# Designing a minibinder for a Zn-ribbon domain-containing OB-fold protein

The target is a Zn-ribbon domain-containing OB-fold protein.

Target sequence: MSELRNAREISLPMDASFRWSVGEYMERFFAELGEEKLVGIRCPSCRKVFVPPRMVCEYCFAETEGWVEVGPRATVVAFTVAHVEVDPKSGGLRDLEVPRIVALIRPDGADSAFVHRVYEVGPEDMQVGMKLEPVWTAEPCGYLFDLPCFRPVKGGR

Starting binder: GSSDSDYAEVFSFPPDTSDEEIDEFIDGALDQARMLGYKRARIIIYTSEDDELIYVENHFFRN

Predicted structure:
């Protein structure tokens, strides 16, 4: 029985930038992606490492400090398989010819996960706990899709 | 493309997926939308079952 049938609307406050964002955290994250590196940031209180980086530890409410290279391999925490996507022209749903896999992916050394796409694996072969490796663009430009996707590590390492 | 276009993502979950797991995907999608500079995100969630597909609707950021 599904518990999620209702539409939900989430407002992202314009001033959230004071807590998150400030562009320097994201600018550093993107710069490191362009160098084929994943970085997180550490809470000085609980020592957890967050990816993507953020200004405030959600557990301790302390300001984060201390950049940490994480990964490059990662673990699937959870995943979804979509057979439809939003059509950008109509705003409605359209069928995908190839199912899209999106996972919560936790890089080695991180205590959080982020959402990203997984390729080179069929939906039937996805498993929680499987190891992934990043796929990097040949032409980085300093933004999220310098890392277009993850793929399974061959040999299960 | 930053700021004024909509981020859009569709997730499909098994019927027994917990609210906590779904919230984690929502939070992750919202992070991705912010990283890409969107001010609004459409996150469409449904479950698939042998007997029926259940459609669960949209999240929007507000300016």
């Amino acid at each position: 029985m599904s518990e999620l049938r209702n539409a939900r609307e989430i407002s992202l406050p314009m001033d959230a930038s004071f807590r998150w964002s400030v562009g320097e955290y994201m600018e550093r994250f993107f710069a490191e992606l362009g160098e084929e590196k994943l970085v997180g940031i550490r809470c000085p209180s609980c020592r957890k490492v967050f990816v993507p980086p953020r200004m405030v530890c959600e557990y301790c409410f302390a300001e984060t400090e201390g950049w940490v290279e994480v990964g490059p391999r990662a673990t699937v925490v959870a995943f979804t398989v979509a057979h439809v996507e939003v059509d950008p022209k109509s705003g409605g749903l359209r069928d995908l010819e190839v199912p899209r896999i999106v996972a919560l992916i936790r890089p080695d050394g991180a205590d959080s996960a982020f959402v990203h796409r997984v390729y080179e694996v069929g939906p039937e072969d996805m498993q929680v706990g499987m190891k992934l490796e990043p796929v990097w663009t040949a032409e980085p430009c300093g933004y999220l899709f310098d890392l277009p996707c993850f793929r399974p590590v061959k040999g299960g390492r | 493309g930053s700021s004024d276009s909509d981020y859009a993502e569709v997730f499909s979950f098994p019927p027994d997926t917990s609210d906590e797991e779904i919230d984690e995907f929502i939070d992750g999608a919202l992070d991705q939308a912010r990283m890409l500079g969107y001010k609004r995100a459409r996150i469409i969630i449904y479950t698939s079952e042998d007997d029926e597909l259940i459609y669960v609707e949209n999240h929007f950021f507000r300016n």

Every structure and binding outcome here is computed rather than measured.

## Trial 1: V10W/D31F/Q32Y/R34I

Is V10W/D31F/Q32Y/R34I bad news for predicted binding?

Prediction: Yes, binding suffers badly against the parent, the best design so far.

The binder's Val10, on its first strand, rests against target Ala82, Val84 and Glu85, while its helical Gln32 hydrogen-bonds to target Val115 and His116. The variant has no reliable modelled placement, so contacts cannot identify a culprit.

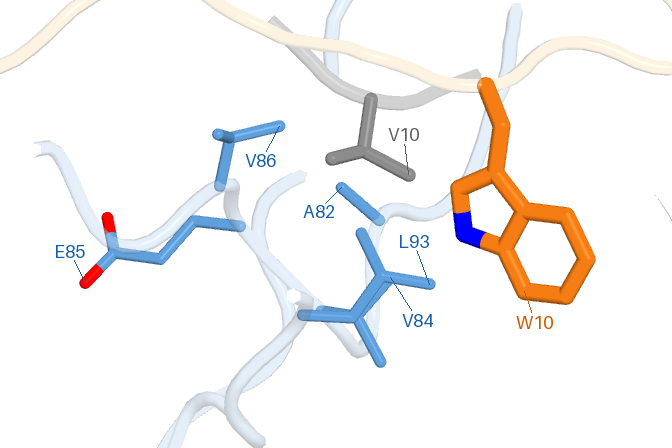
V10W near target Ala82, Val84 and Glu85, with the old side chain gray, the new one orange and target residues blue. Throughout, dashed lines are the polar contacts of just the one model drawn; a bond that most other predictions lack is treated as absent in the text.

## Trial 2: E9V/E21W/A29S/E52Q

If built, would E9V/E21W/A29S/E52Q be expected to beat the parent?

Prediction: Probably not; it falls far short.

Valine cannot keep binder Glu9's salt bridge to target Arg117, and tryptophan adds considerable bulk where binder Glu21 meets target Ala78. Either could matter, but again the complex is too uncertain to interpret.

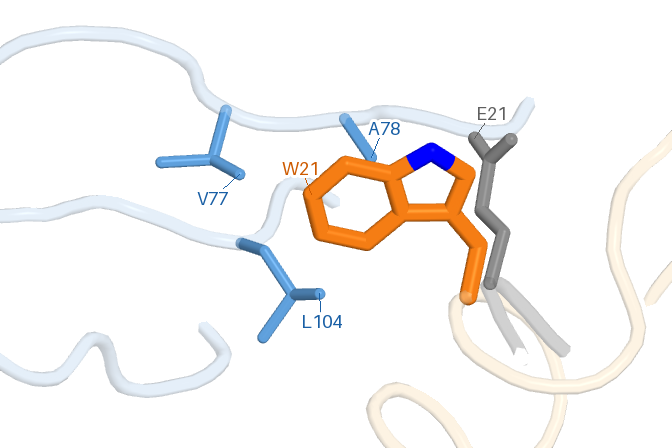
E21W beside target Val77, Ala78 and Leu104.

## Trial 3: E24M/R34L/L36W/E49Y

Does E24M/R34L/L36W/E49Y tend to improve or spoil modelled binding?

Prediction: It spoils it severely.

On the binder's helix, Leu36 lies against target Leu144 and Phe145. Tryptophan there reaches toward target Met26, Phe29 and Phe30, while binder Leu34 swaps target Trp20 for Phe18. The binder shifts, and its Met35 loses target Phe29, Phe30 and Leu144. The large ring may displace its neighbor from this hydrophobic patch.

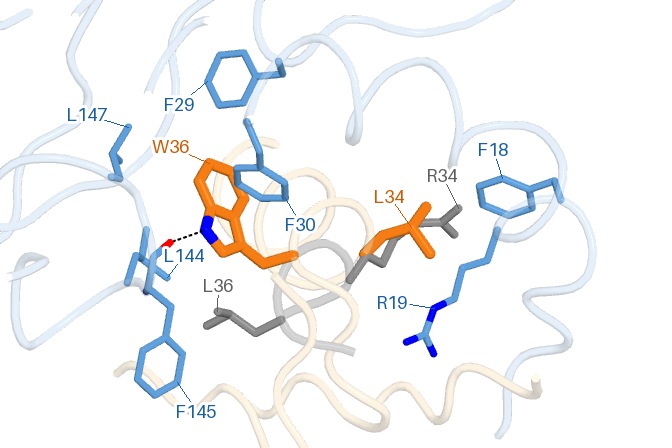
L36W and R34L among target Phe18, Phe29, Phe30 and Leu144.

## Trial 4: F25L/Y55F/E57R/F61Y

Which is predicted to bind more tightly, F25L/Y55F/E57R/F61Y or the parent?

Prediction: Neither; they look equivalent, and the parent stays.

Leucine at helix position 25 covers the same target residues as phenylalanine: Ala78, Phe79, Thr80, Ala103 and Leu104. That suggests a ring is optional here. As the binder shifts, its Phe55 gains target Ile10 but its Met35 loses target Phe29 and Phe30, perhaps an even trade.

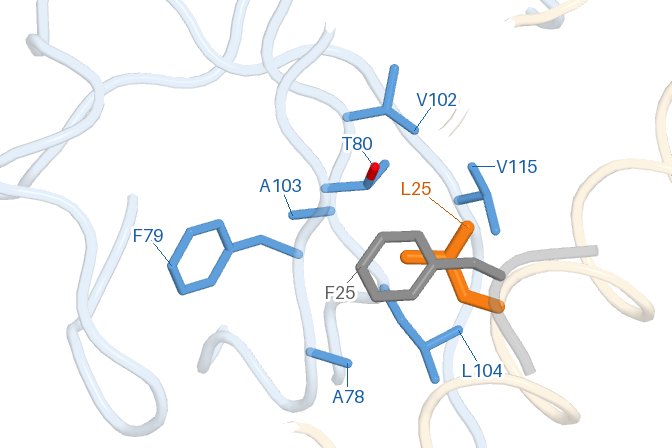
F25L against target Ala78, Phe79, Thr80 and Leu104.

## Trial 5: F11L/M35V/K39V/N58V

After F11L/M35V/K39V/N58V, does predicted binding go down?

Prediction: Yes, a long way.

Leucine at binder position 11 keeps target Val102 but loses Thr80. Valine at 35 keeps target Met26 and Pro52 but loses Phe29, Phe30 and Leu144. The binder moves and its Val39 gains a backbone hydrogen bond to target Met14, which apparently cannot offset the smaller hydrophobic side chains.

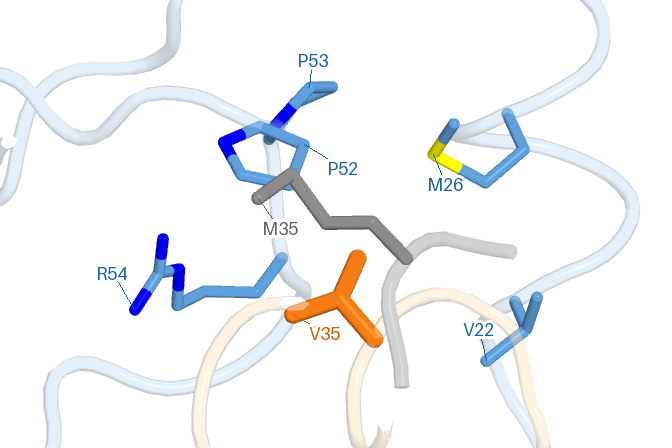
M35V near target Met26 and Pro52, with the old binder overlaid on the new pose.

## Trial 6: D19M/E21L/D23N/F25Y

Is D19M/E21L/D23N/F25Y bad news for modelled binding?

Prediction: Yes, very bad news.

Binder Tyr25 retains phenylalanine's contacts and adds hydrogen bonds to the backbone of target Ala78 and Phe79. Binder Leu21 still meets target Ala78, and positions 19 and 23 make no lasting contact. These contacts don't explain the drop.

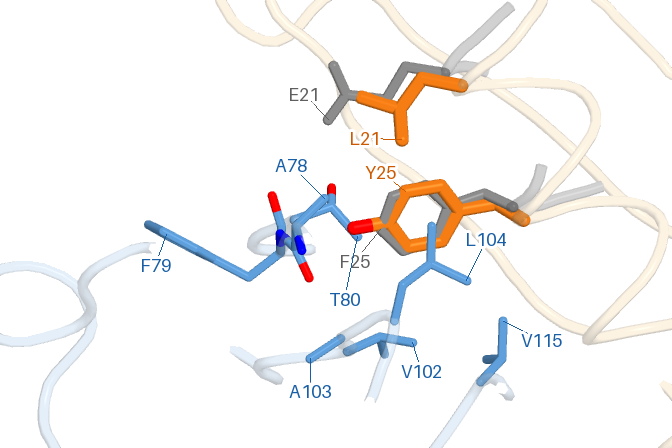
F25Y and E21L beside target Ala78, Phe79 and Leu104.

## Trial 7: E21I/F25M/Q32F/N58F

Would E21I/F25M/Q32F/N58F be expected to outdo the parent?

Prediction: Most likely, yes. It becomes the new parent.

Binder Ile21 replaces a charge beside target Ala78, and flexible Met25 covers target Ala78, Phe79, Thr80 and Leu104. Binder Phe32 gives up glutamine's hydrogen bonds and lies against target Leu144 and Phe145, while Phe58 has no stable target partner. The binder also shifts, hydrogen-bonding its Arg34 to target Met14's backbone. Better matching of nonpolar surfaces is a plausible reason, though no single change can take the credit.

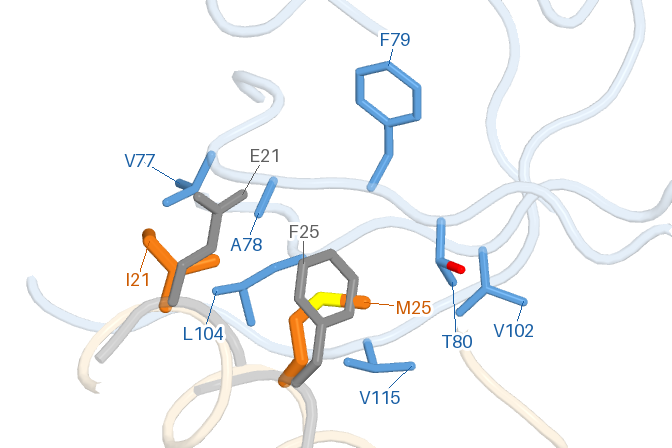
F25M and E21I against target Ala78, Phe79, Thr80 and Leu104.

## Trial 8: M25F

Does M25F improve or spoil predicted binding?

Prediction: It spoils it.

The restored phenylalanine keeps target Thr80 and Leu104 but trades Ala78 and Phe79 for Val102 and Val115. Binder Ser12 also loses its hydrogen bond to target Val81. Since phenylalanine reached Ala78 and Phe79 in the starting design, the ring can fit, but flexible methionine seems to suit this parent better.

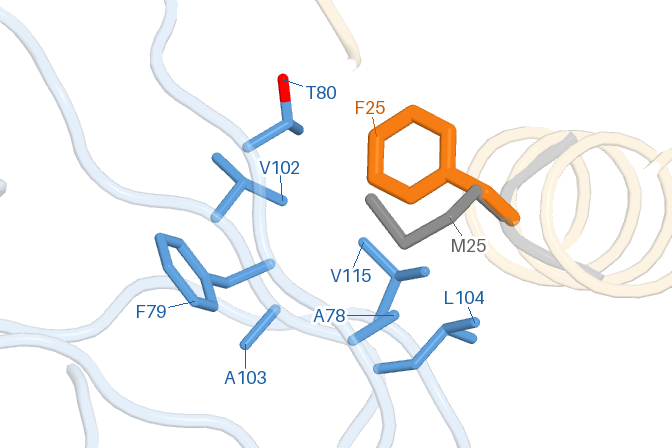
M25F among target Thr80, Val102, Leu104 and Val115.

## Trial 9: S12I

Which has the tighter modelled binding, S12I or the parent?

Prediction: S12I does, and it is carried forward.

On the binder's first strand, serine hydrogen-bonds to target Val81's backbone. Isoleucine gives that up, keeps its own backbone bond to target Thr80 and nestles against Ala82. Binder Glu9 also regains target Arg117. Isoleucine favors strands and buries more nonpolar surface, either of which could explain the gain.

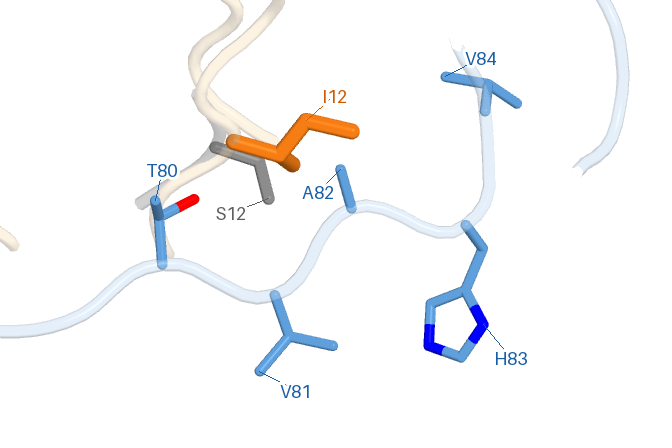
S12I alongside target Thr80, Val81 and Ala82.

## Trial 10: E52Y

Does predicted binding fall after E52Y?

Prediction: No, it stays level, and the parent is kept.

Glu52, on the binder's third strand, forms a salt bridge with target Arg5. Tyrosine finds no lasting partner, and binder Thr47 also lets go of Arg5. These contacts near the target's N-terminus appear to contribute little.

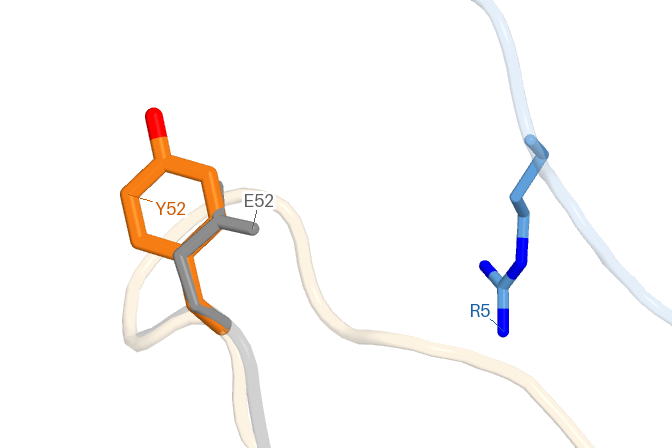
E52Y near target Arg5.

## Trial 11: A8F/M35L/T47S/E57M

Is A8F/M35L/T47S/E57M bad news for predicted binding?

Prediction: Yes, binding suffers greatly.

Binder Phe8 meets target Val86 and Pro88 as alanine did, but nearby binder Asp4 loses its bonds to target Pro88 and Lys89. Binder Leu35 slides from target Phe30 and Leu144 toward Tyr25 and Met26, and Ser47 only grazes target Arg5. The harm may be spread over several sites.

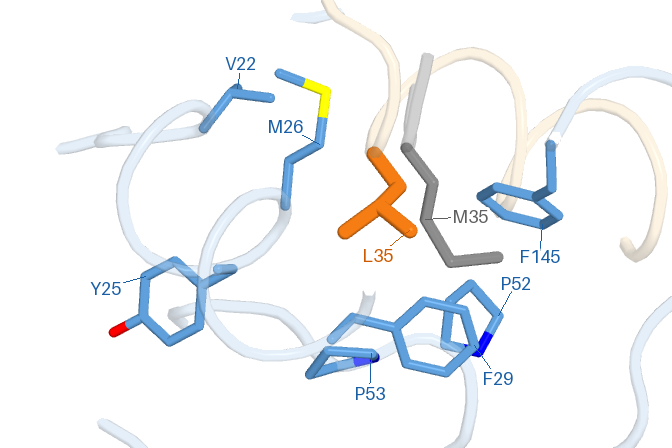
M35L near target Tyr25, Met26 and Phe29, with the old binder overlaid on the new pose.

## Trial 12: E9K/F11A/L30I/I44M

If made, would E9K/F11A/L30I/I44M be expected to beat the parent?

Prediction: Probably not; it trails by a wide margin.

Binder Glu9 pairs with target Arg100 and Arg117, whereas lysine loses both and brings a like charge near Arg100. Alanine at binder position 11 no longer reaches target Val102. The other changes alter little, so repulsion and lost packing are the likeliest causes.

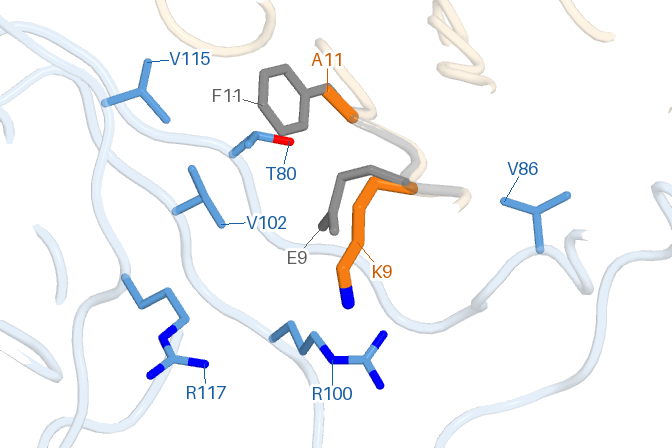
E9K and F11A near target Arg100, Val102 and Arg117.

## Trial 13: A8V/M25F/F32R/R40Q

Does A8V/M25F/F32R/R40Q help or hurt modelled binding?

Prediction: It hurts it badly.

Binder Arg32 hydrogen-bonds to target His116 but leaves Leu144 and Phe145, nonpolar partners ill suited to a charge. Binder Val8 loses target Pro88, and Asp4 detaches from the same loop. Binder Phe25 spreads over more surface, yet that change was already unfavorable alone.

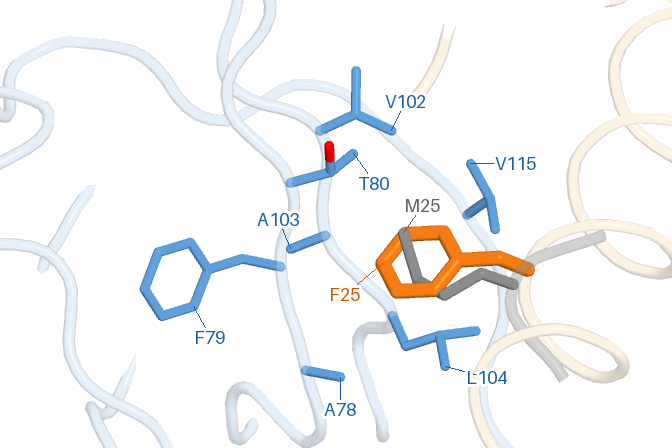
M25F against target Ala78, Thr80, Val102 and Leu104.

## Trial 14: F32Y

Between F32Y and the parent, which is predicted to bind more tightly?

Prediction: Neither; they look even, so phenylalanine stays.

Binder Tyr32 keeps a ring against target Leu144 and Phe145 and also touches His116. The shared ring probably does the work, with the hydroxyl merely tolerated.

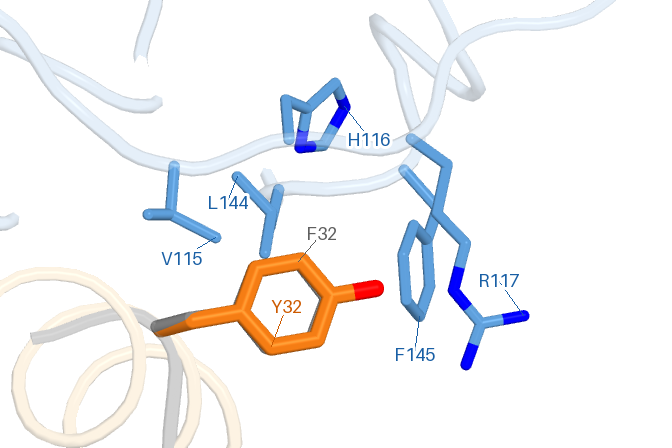
F32Y beside target His116, Leu144 and Phe145.

## Trial 15: F11T

After F11T, does modelled binding go down?

Prediction: Yes, steeply.

Threonine still touches target Thr80 but cannot reach Val102. Along the same binder strand, Glu9 loses target Arg100, Val10 loses Val86, and Ile12 loses its backbone bond to Thr80. This lone change suggests that Phe11 anchors the strand.

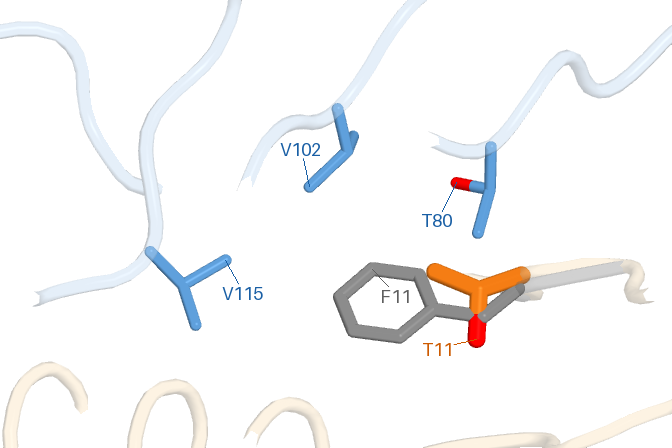
F11T near target Thr80, Val102 and Val115.

## Trial 16: F13W/G28M/I43L/D50N

Is F13W/G28M/I43L/D50N bad news for predicted binding?

Prediction: Yes, binding drops sharply.

Binder Trp13 still meets target Thr80, and Leu43 preserves backbone pairing with target Ile10. Replacing helical Gly28 with methionine adds contact with target Ala113, Phe114 and Val115, but binder Met25 leaves target Ala78 and Phe79. The extra bulk may nudge the helix out of place.

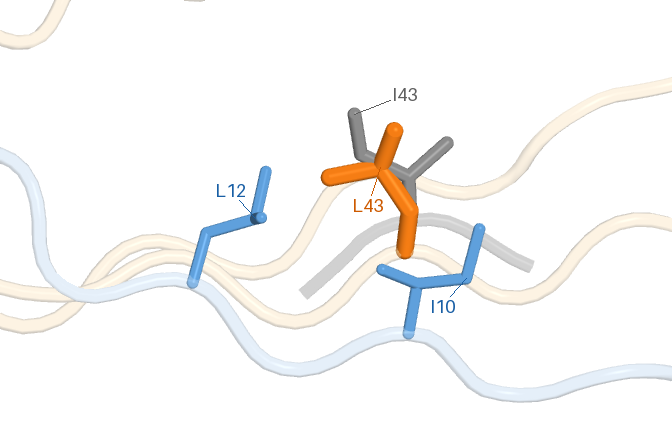
I43L beside target Ile10 and Leu12.

## Trial 17: E9D/F11Y/M25W/F32N

Would E9D/F11Y/M25W/F32N be expected to bind better than the parent?

Prediction: Probably not; it falls far behind.

Binder Asp9 keeps the charge but seems too short to bridge to target Arg100 and Arg117. Binder Asn32 hydrogen-bonds to target Val115 but loses Phe145. Binder Tyr11 retains its contacts and Trp25 broadens its own, while Ile12 and Phe13 lose their packing on target Ala82 and Thr80, possibly through crowding.

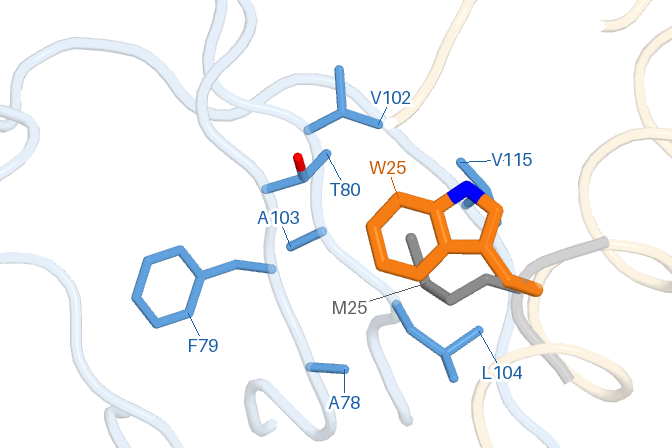
M25W among target Ala78, Thr80, Val102 and Leu104.

## What this target wants

The best design is the trial 9 variant, carrying S12I/E21I/F25M/Q32F/N58F. It is predicted to bind far better than the starting design, with a confidently modelled interface.

Final binder: GSSDSDYAEVFIFPPDTSDEIIDEMIDGALDFARMLGYKRARIIIYTSEDDELIYVEFHFFRN

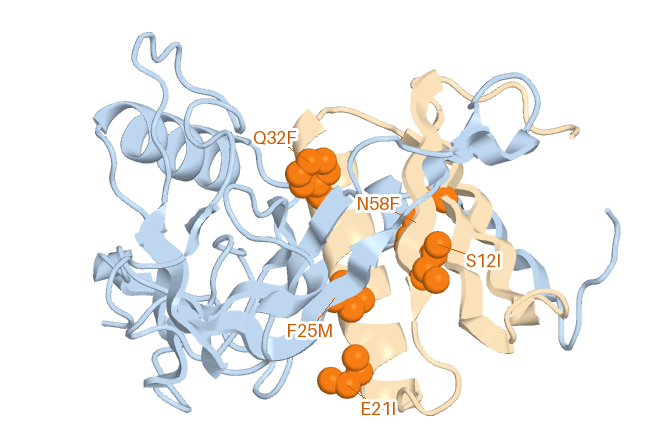
The final complex, with the target pale blue, the binder pale orange and the side chains that differ from the start as orange spheres.

On the binder's first strand, the predictions favor Phe11 against target Thr80 and Val102, and isoleucine over serine at 12, beside target Ala82. Single changes support both. Glutamate at binder position 9 appears to have the charge and reach for target Arg100 and Arg117.

On the helix, they favor methionine over phenylalanine at 25, facing target Ala78, Phe79, Thr80 and Leu104, and accept either phenylalanine or tyrosine at 32, against target Leu144 and Phe145. Grouped changes give weaker support for binder Ile21, and for keeping Met35 and Leu36 on the hydrophobic patch around target Phe29, Phe30 and Leu144. The binder's second strand pairs with the target's N-terminal stretch through backbone hydrogen bonds, while its Glu52 salt bridge looks dispensable.

The predictions argue against shrinking binder position 11 and, more tentatively, against shortening or reversing the charge at 9, putting arginine or asparagine at 32, or adding bulk at 8, 28 and 36. Extra contacts at one position often come with losses at its neighbors, so favor side chains that fit while leaving the rest of the interface in place.